Engineer: The target is a luciferase family protein.

Target sequence: MSDDHGDVLWEAFVIALLAVGPVAERRSRYGDKPALFTASREIAHMEAPGVIDLRITRAGWRQVQEHFSGDPAVRRDPSRRDWIELHVSSSADLDRLGGLLAAALAANS

Starting binder: MSLLERFRRVFERSVRRGERPDPRDAFILLRIIYRRARRRGDEEEMDEVFEMARLINRYYGDNGEFYRELRREYRRDRRRRRRRRRR

Here is the predicted structure of the unmutated complex.
Amino acid sequence: MSDDHGDVLWEAFVIALLAVGPVAERRSRYGDKPALFTASREIAHMEAPGVIDLRITRAGWRQVQEHFSGDPAVRRDPSRRDWIELHVSSSADLDRLGGLLAAALAANS
Amino acid sequence: MSLLERFRRVFERSVRRGERPDPRDAFILLRIIYRRARRRGDEEEMDEVFEMARLINRYYGDNGEFYRELRREYRRDRRRRRRRRRR
């Protein structure tokens, strides 16, 4: 995936997340990369073109895992309790993941 | 900056670079923005989003499924607004 396409997908992600609730775009606390913050903490950042780390928390994941554990865009490393990786290739993925984005915002409010 | 303005800047940047953004992606984002405006009761923003959809549809020369779905949704919402205001 080109860097330019990754930037477009990040902006689409920002739009999708802002459609759910308030976040601010800042540089990540974890490196020189774009990120999104609630009032309380960093909840997302672009790890690579089309790859977004999202802070769902263990409790938030438990609430939504029935619907999203089999989704090809959603990757969870059991050793990482609070974060999931989103592998986004299109705006259709973001539309489908709307409930997951809402759960992440709710968990980090 | 509004979500629609953010969308506009992303779309225009892609076109300026000589890229042709996938129309399905553009209309899906516009639908997300449209439905947010509807949840907020922001009728002006709803109208503005559909105007943007119409302009982008004209740019592609394409009356694809996603544009037609948004148009049906908009026309239905607009009819409901007019019915509320007539009497």

Analyst: All structures and binding effects discussed here are predicted by computation, not measured.

Engineer: The first round edits the binder with R13K/L29K. What happens?

Analyst: It is far inferior by the score, so the starting design remains our template, the best design so far. Binder Arg13 only grazes target Glu11, while Leu29, on helix 2, rests against target Ala12 and Ser91. The variant has no reliable bound pose. Burying a charge at position 29 may be costly, but the two edits are not separated.

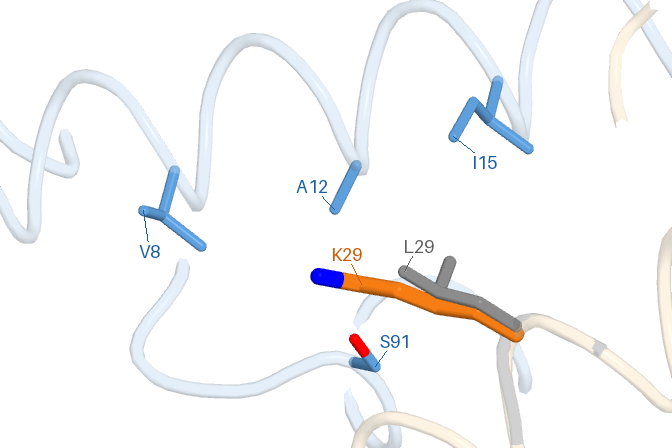
L29K overlaid on the template's pose near target Ala12 and Ser91, with the old side chain gray, the new one orange and target residues blue. Each close-up shows one of several predicted models, with close polar atoms joined by dashes; the text goes by what most predictions agree on, which may be fewer bonds.

Engineer: What about R17L/R39F?

Analyst: The pair is predicted to be tolerated, without gain, so the template stays. Leu17 replaces a salt bridge to target Asp4 with simple packing. Phe39 loses arginine's hydrogen bond to the target's Ala19 backbone and finds no lasting partner. Neither polar contact seems essential.

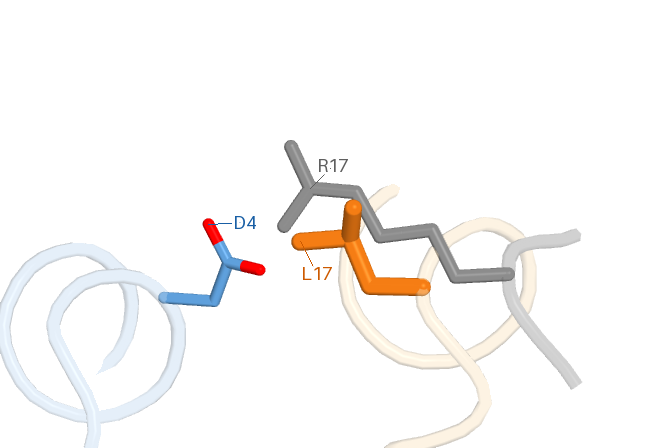
R17L beside target Asp4.

Engineer: How does L3Q/E19M/I28K/L29M fare?

Analyst: It is predicted to be severely damaging. In the template, Leu3 covers target Leu18 and Ala19, and Ile28 meets target Ser91, Ala92 and Asp95. Making both polar may outweigh any relief from removing binder Glu19 near the like-charged target Asp4. With four edits and no dependable pose, the cause stays uncertain.

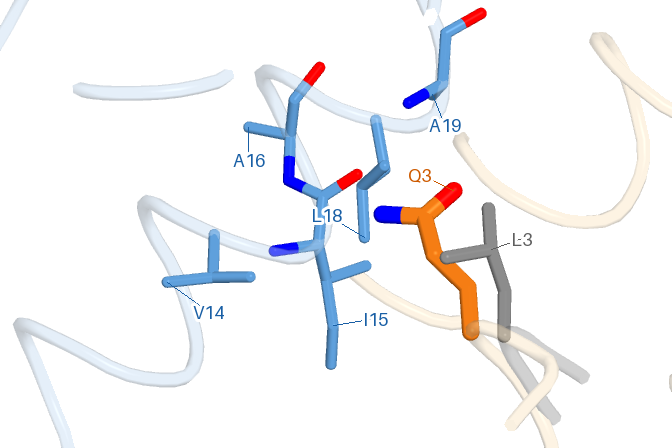
L3Q overlaid on the template's pose near target Leu18 and Ala19.

Engineer: And R36L/R39M, both on helix 2?

Analyst: That is predicted to destabilize the complex greatly. The arginines donate hydrogen bonds to the target backbone at Leu18 and Ala19, near the end of a helix, where carbonyl oxygens are often exposed. Leucine and methionine side chains cannot do that, which may contribute to the lack of a clear pose.

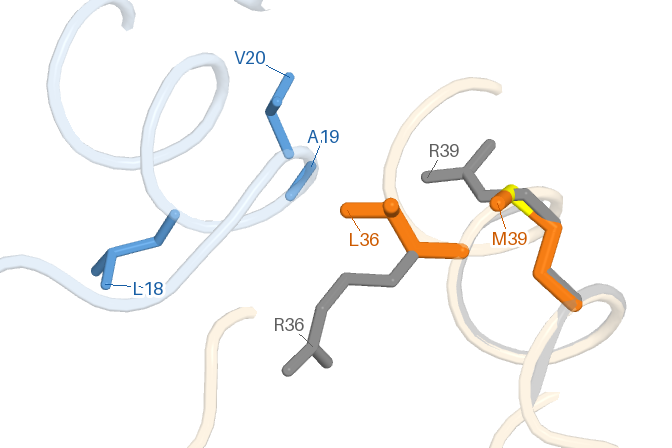
R36L/R39M overlaid on the template's pose near target Leu18, Ala19 and Val20.

Engineer: What does R6L/L29S do?

Analyst: By the score it is far inferior, with no trustworthy placement. Binder Arg6, on helix 1, forms salt bridges with target Glu11 and Glu25 and lies against Val14 and Ile15. Leucine cannot supply the charge, and serine at 29 offers little nonpolar surface to target Ala12. Either loss could matter.

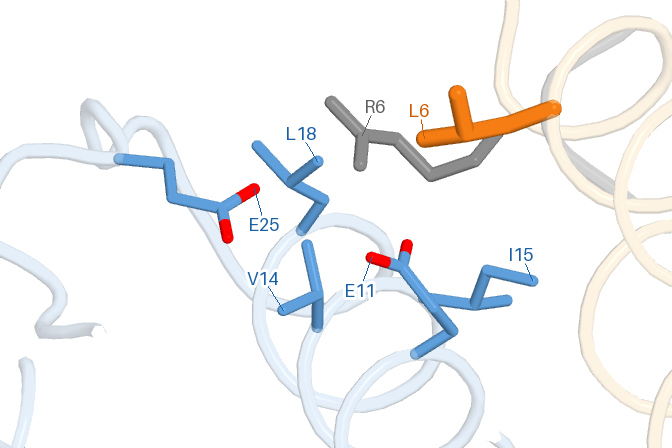
R6L overlaid on the template's pose near target Glu11, Ile15 and Glu25.

Engineer: Next comes I28E/L29A.

Analyst: Heavy damage is predicted, and the binding position becomes uncertain. These neighbors normally span target Ala12 and the helix bearing Ser91 and Asp95. Glutamate may be repelled by that aspartate, while alanine probably leaves a gap where leucine sits.

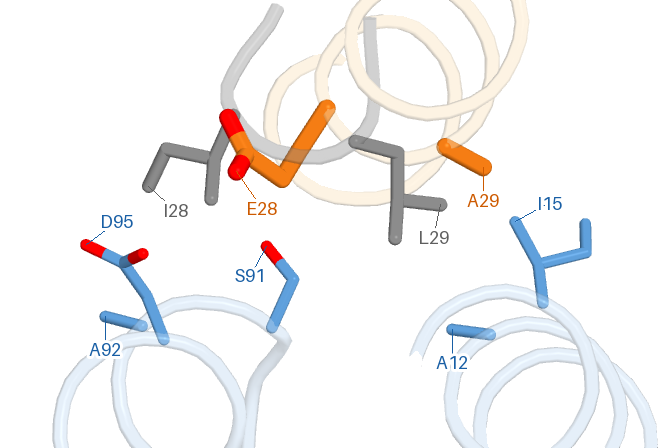
I28E/L29A with target Ala12, Ser91 and Asp95.

Engineer: What comes of D25Q/I32L?

Analyst: It is much inferior by the score. Gln25 still touches target Ser90 and Ser91 but lacks aspartate's hydrogen bond to the Ser91 backbone. Leu32 meets target Ala16 instead of Asp95, and binder Leu29 gains target Ile15. The missing bond or the altered side-chain branching could be responsible.

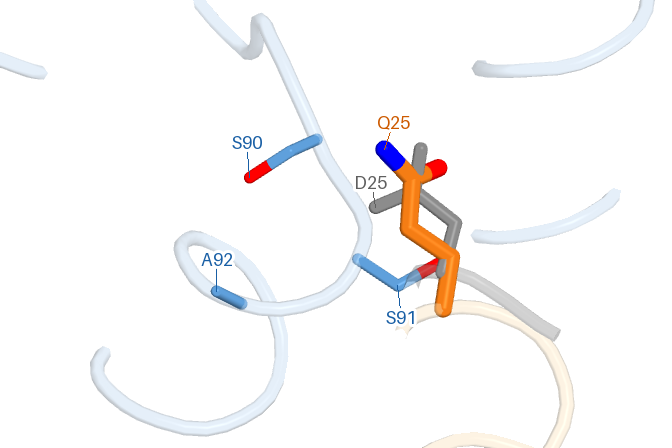
D25Q beside target Ser90, Ser91 and Ala92.

Engineer: How about L3R/E19N/R31E/R36K?

Analyst: The set is predicted to destabilize the complex strongly, and no convincing pose emerges. Binder Arg31 pairs with target Asp95, so glutamate could turn attraction into repulsion. Arg3 also brings charge to the nonpolar patch at target Leu18 and Ala19. No single edit can be blamed.

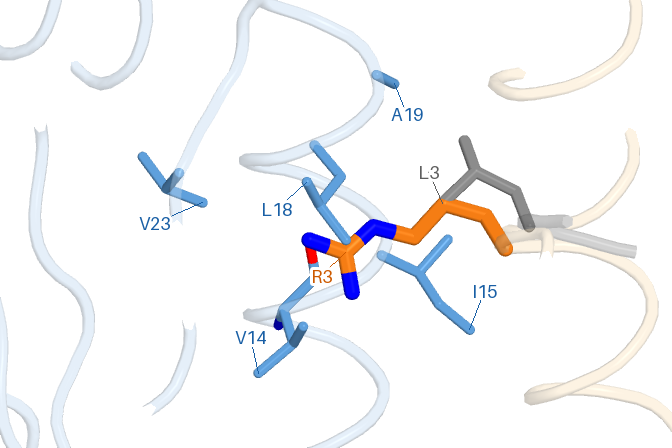
L3R overlaid on the template's pose near target Ile15, Leu18 and Ala19.

Engineer: And I32V/R39M?

Analyst: This round is predicted to be very damaging, leaving the pose unresolved. Valine shortens the side chain facing target Asp95, and methionine cannot keep arginine's bond to the target's Ala19 backbone. Since losing that bond is tolerated in R17L/R39F, suspicion leans toward position 32.

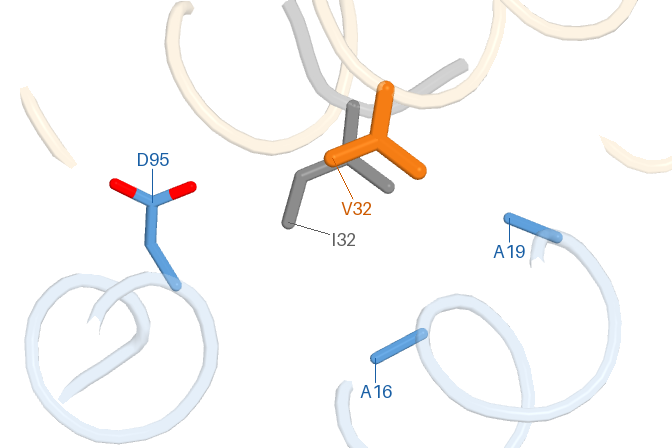
I32V with target Ala16, Ala19 and Asp95.

Engineer: What is the result of L4V/E51D/Y59W/E65R?

Analyst: It is superior by the score and becomes the template, carrying all four edits forward. They lie on helices 1, 3 and 4, with no steady target contact before or after. Elsewhere, binder Leu29 trades target Ser91 for Ile15. An indirect effect on helix packing is possible, but the contacts do not establish why it improves.

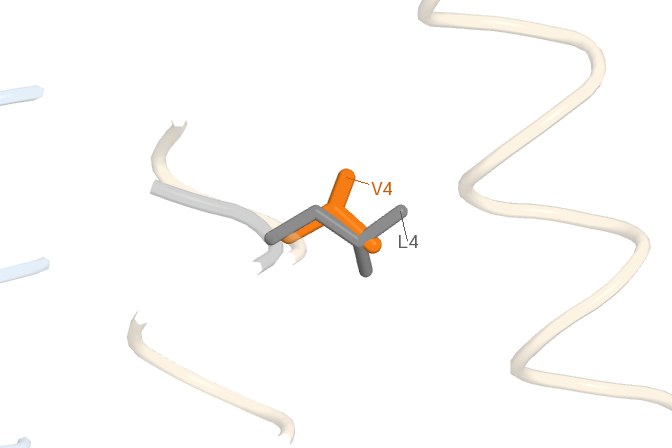
L4V, with no target residue close enough to draw.

Engineer: On that template, what does R6A/V10D do?

Analyst: It is predicted to destabilize the complex severely, with no reliable pose. Alanine gives up Arg6's salt bridges to target Glu11 and Glu25, along with its nonpolar contacts. Aspartate puts a negative charge where Val10 touches that same Glu11. Both plausibly suit this acidic patch poorly.

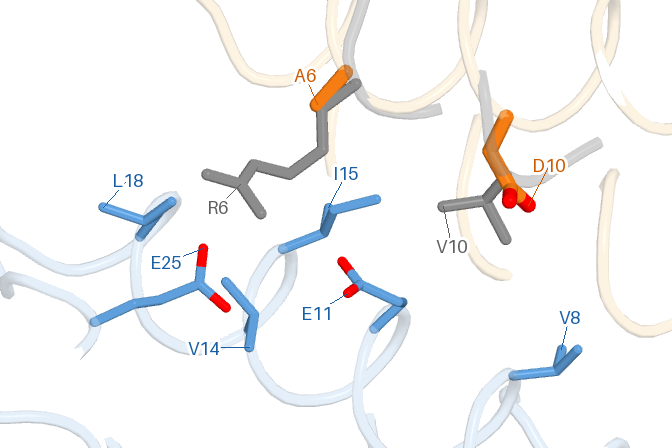
R6A/V10D overlaid on the template's pose near target Glu11, Ile15 and Glu25.

Engineer: What about L3V/V10F, both on helix 1?

Analyst: The pair is far inferior by the score. Val3 keeps target Leu18 and exchanges Ala19 for Ile15, while Phe10 keeps target Glu11 and adds Val8. Target Ile15 also gains binder Phe7 and loses Arg6. These contacts do not explain so large a drop.

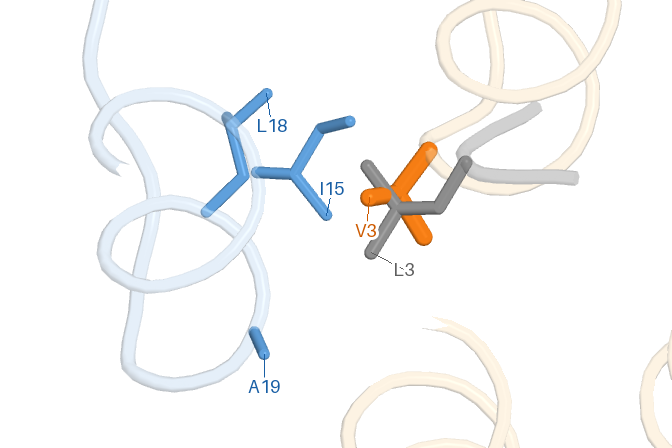
L3V with target Ile15, Leu18 and Ala19.

Engineer: How does L3F/L29R compare?

Analyst: It is predicted to be highly damaging, and the binder cannot be placed with confidence. Leu29 sits against target Ala12 and Ile15, a nonpolar surface likely to accommodate arginine poorly. Phenylalanine at 3 might also crowd target Leu18 and Ala19.

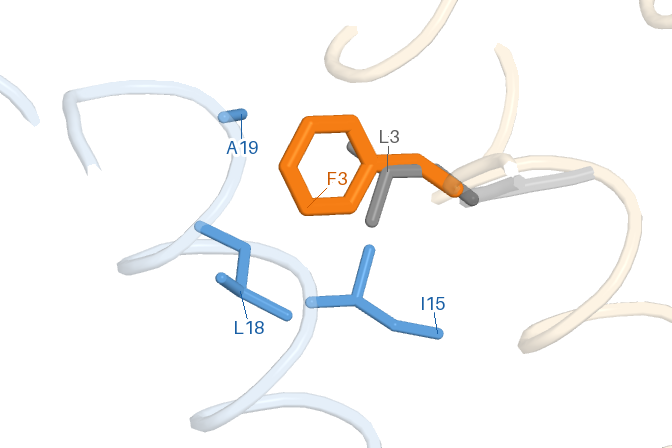
L3F overlaid on the template's pose near target Ile15, Leu18 and Ala19.

Engineer: And I28Y/R36V?

Analyst: A large destabilization is predicted, without a settled pose. Tyrosine may be too bulky for Ile28's place against target Ser91, Ala92 and Asp95. Valine is shorter than Arg36 and has no polar group, so it might fit the helix end at target Ala19 poorly.

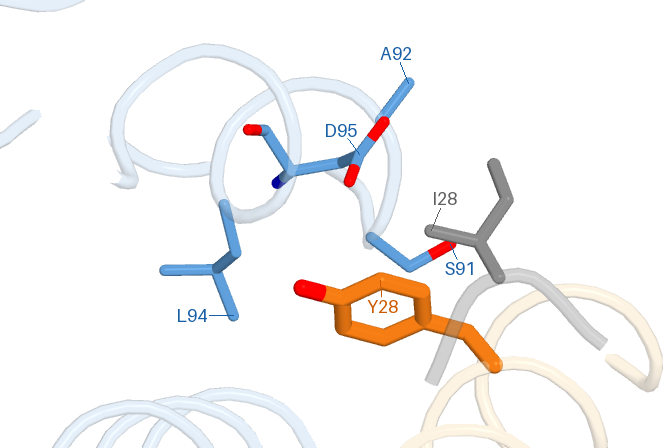
I28Y beside target Ser91, Ala92, Leu94 and Asp95.

Engineer: What happens with L3V/R36N?

Analyst: It is predicted to be advantageous, and both edits enter the template. Val3 again shifts from target Ala19 to Ile15 while keeping Leu18, and Asn36 touches target Val20 as well as Ala19. Binder Phe7 gains target Ile15, Ile32 gains target Ala16, and Arg13 forms a salt bridge with target Glu11. Binder Asp25 loses target Ser90, and Arg39 loses its backbone bond. Since L3V also appears in an inferior pair, the benefit may come from Asn36 or from the combination.

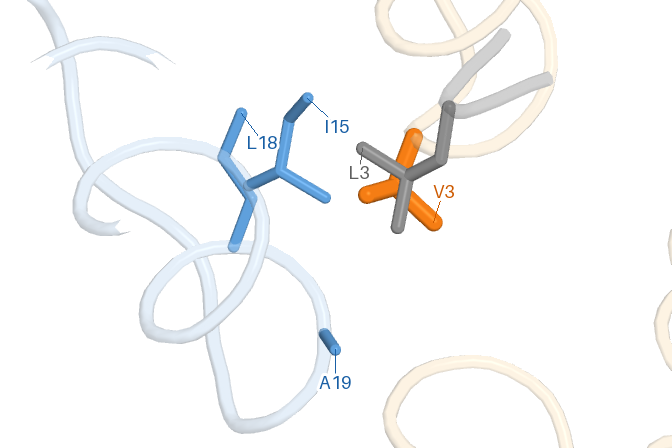
L3V beside target Ile15, Leu18 and Ala19.

Engineer: Where does R13I/I32H land?

Analyst: It is predicted to destabilize the complex sharply, and no dependable pose is found. Isoleucine cannot keep Arg13's salt bridge to target Glu11. Histidine puts a polar ring where binder Ile32 nestles among target Ala16, Leu94 and Asp95. Earlier templates manage without that bridge, so position 32 is the likelier cause, though it is not isolated.

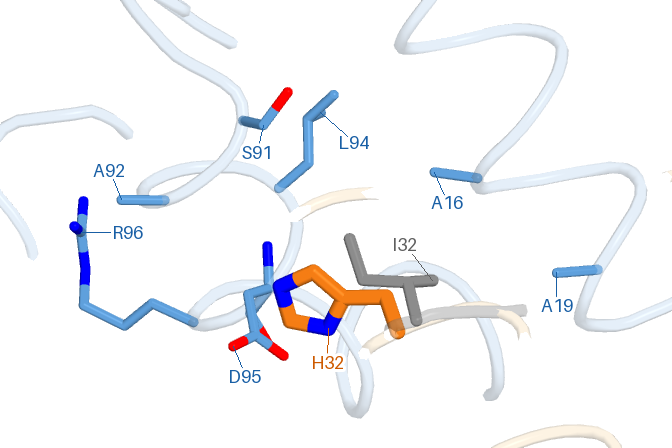
I32H overlaid on the template's pose near target Ala16, Leu94 and Asp95.

Engineer: Next is V10F/E43D/D51E/R75E.

Analyst: It is about level by the score, so the template stays. Phe10 keeps valine's contacts with target Glu11 and Ile15 and adds Val8; the other edits, on helices 3 and 4, find no lasting partner on the target. Binder Arg39 gains a bond to the target's Val20 backbone, while Arg13 loses its salt bridge. These changes may cancel.

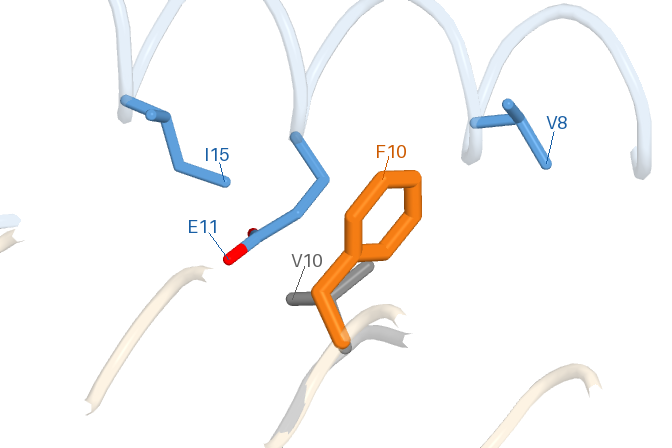
V10F beside target Val8, Glu11 and Ile15.

Engineer: What does V3A/D25E bring?

Analyst: It is predicted to be tolerated, with no clear gain, and is not carried forward. Ala3 keeps target Leu18 and swaps Ile15 for Ala19. Glu25, on helix 2, retains the side-chain hydrogen bond to the target's Ser91 backbone, bonds to that serine's side chain too, and touches Ser90. Since Gln25 lacks that backbone bond, an acidic group may be what suits this spot.

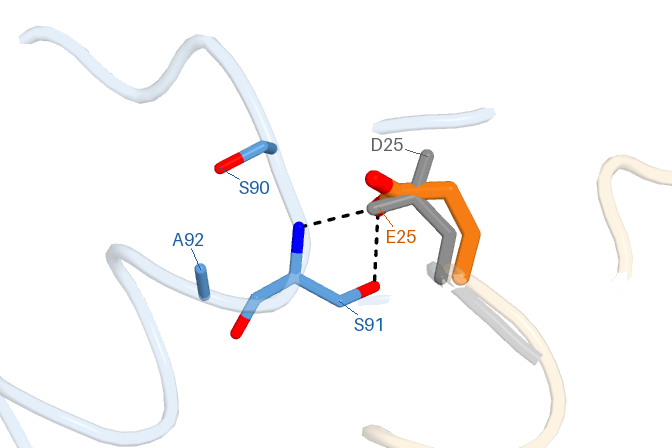
D25E beside target Ser90, Ser91 and Ala92.

Engineer: And V10F/E48R?

Analyst: By the score it is roughly equivalent, leaving the template unchanged. Phe10 again adds target Val8 while binder Arg13 loses its bridge to target Glu11. Position 48, on helix 3, has no persistent contact with the target either way. Phenylalanine at 10 thus seems acceptable here, suggesting that the drop with L3V/V10F depends on the surrounding sequence.

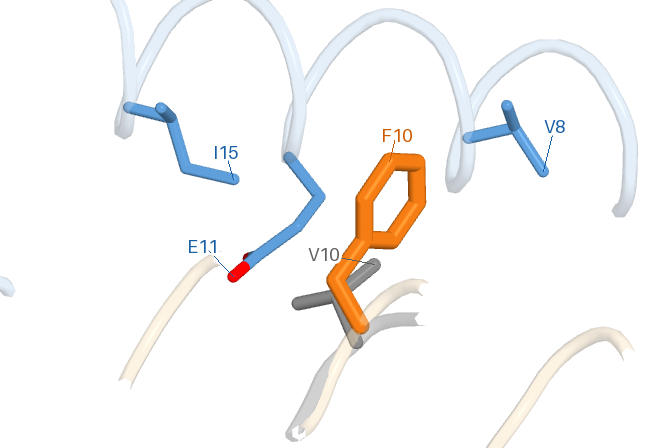
V10F with target Val8, Glu11 and Ile15.

Engineer: Which design is best overall?

Analyst: The template from the L3V/R36N round, which carries L3V/L4V/R36N/E51D/Y59W/E65R. It is superior to the start by the score, and its interface is predicted with confidence.

Final binder: MSVVERFRRVFERSVRRGERPDPRDAFILLRIIYRNARRRGDEEEMDEVFDMARLINRWYGDNGRFYRELRREYRRDRRRRRRRRRR

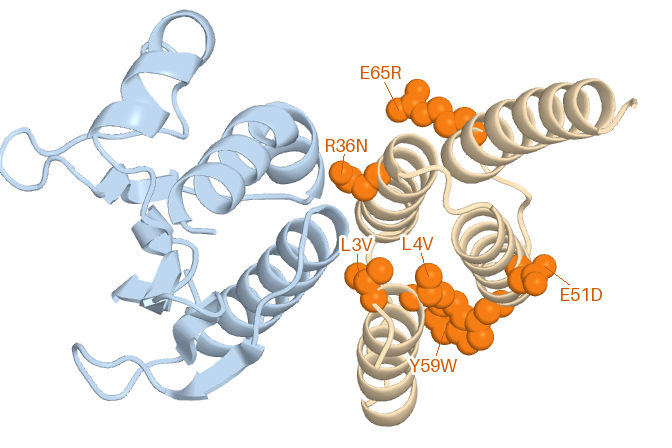
The final complex, with the target pale blue, the binder pale orange and the side chains that differ from the start as orange spheres.

Engineer: What does this target want from a binder?

Analyst: The predictions favor a nonpolar face on helices 1 and 2. Binder Val3, Phe7, Val10, Leu29 and Ile33 gather around target Ile15, while Ile28 and Ile32 meet the target helix running from Ser91 to Asp95. Around that face, they favor arginine at 6 for target Glu11 and Glu25, arginine at 31 for target Asp95, an acidic side chain at 25 for target Ser91, and asparagine at 36, together with Val3, near target Leu18 to Val20.

They argue against charge at 3, 28 or 29, an acid at 10 or 31, and nonpolar replacements at 6 or 36. Every round altering Ile28, Leu29 or Ile32, even conservatively, is predicted to be very damaging, while positions 17 and 39 seem more forgiving. Because the edits always come in groups, each of these preferences remains an inference.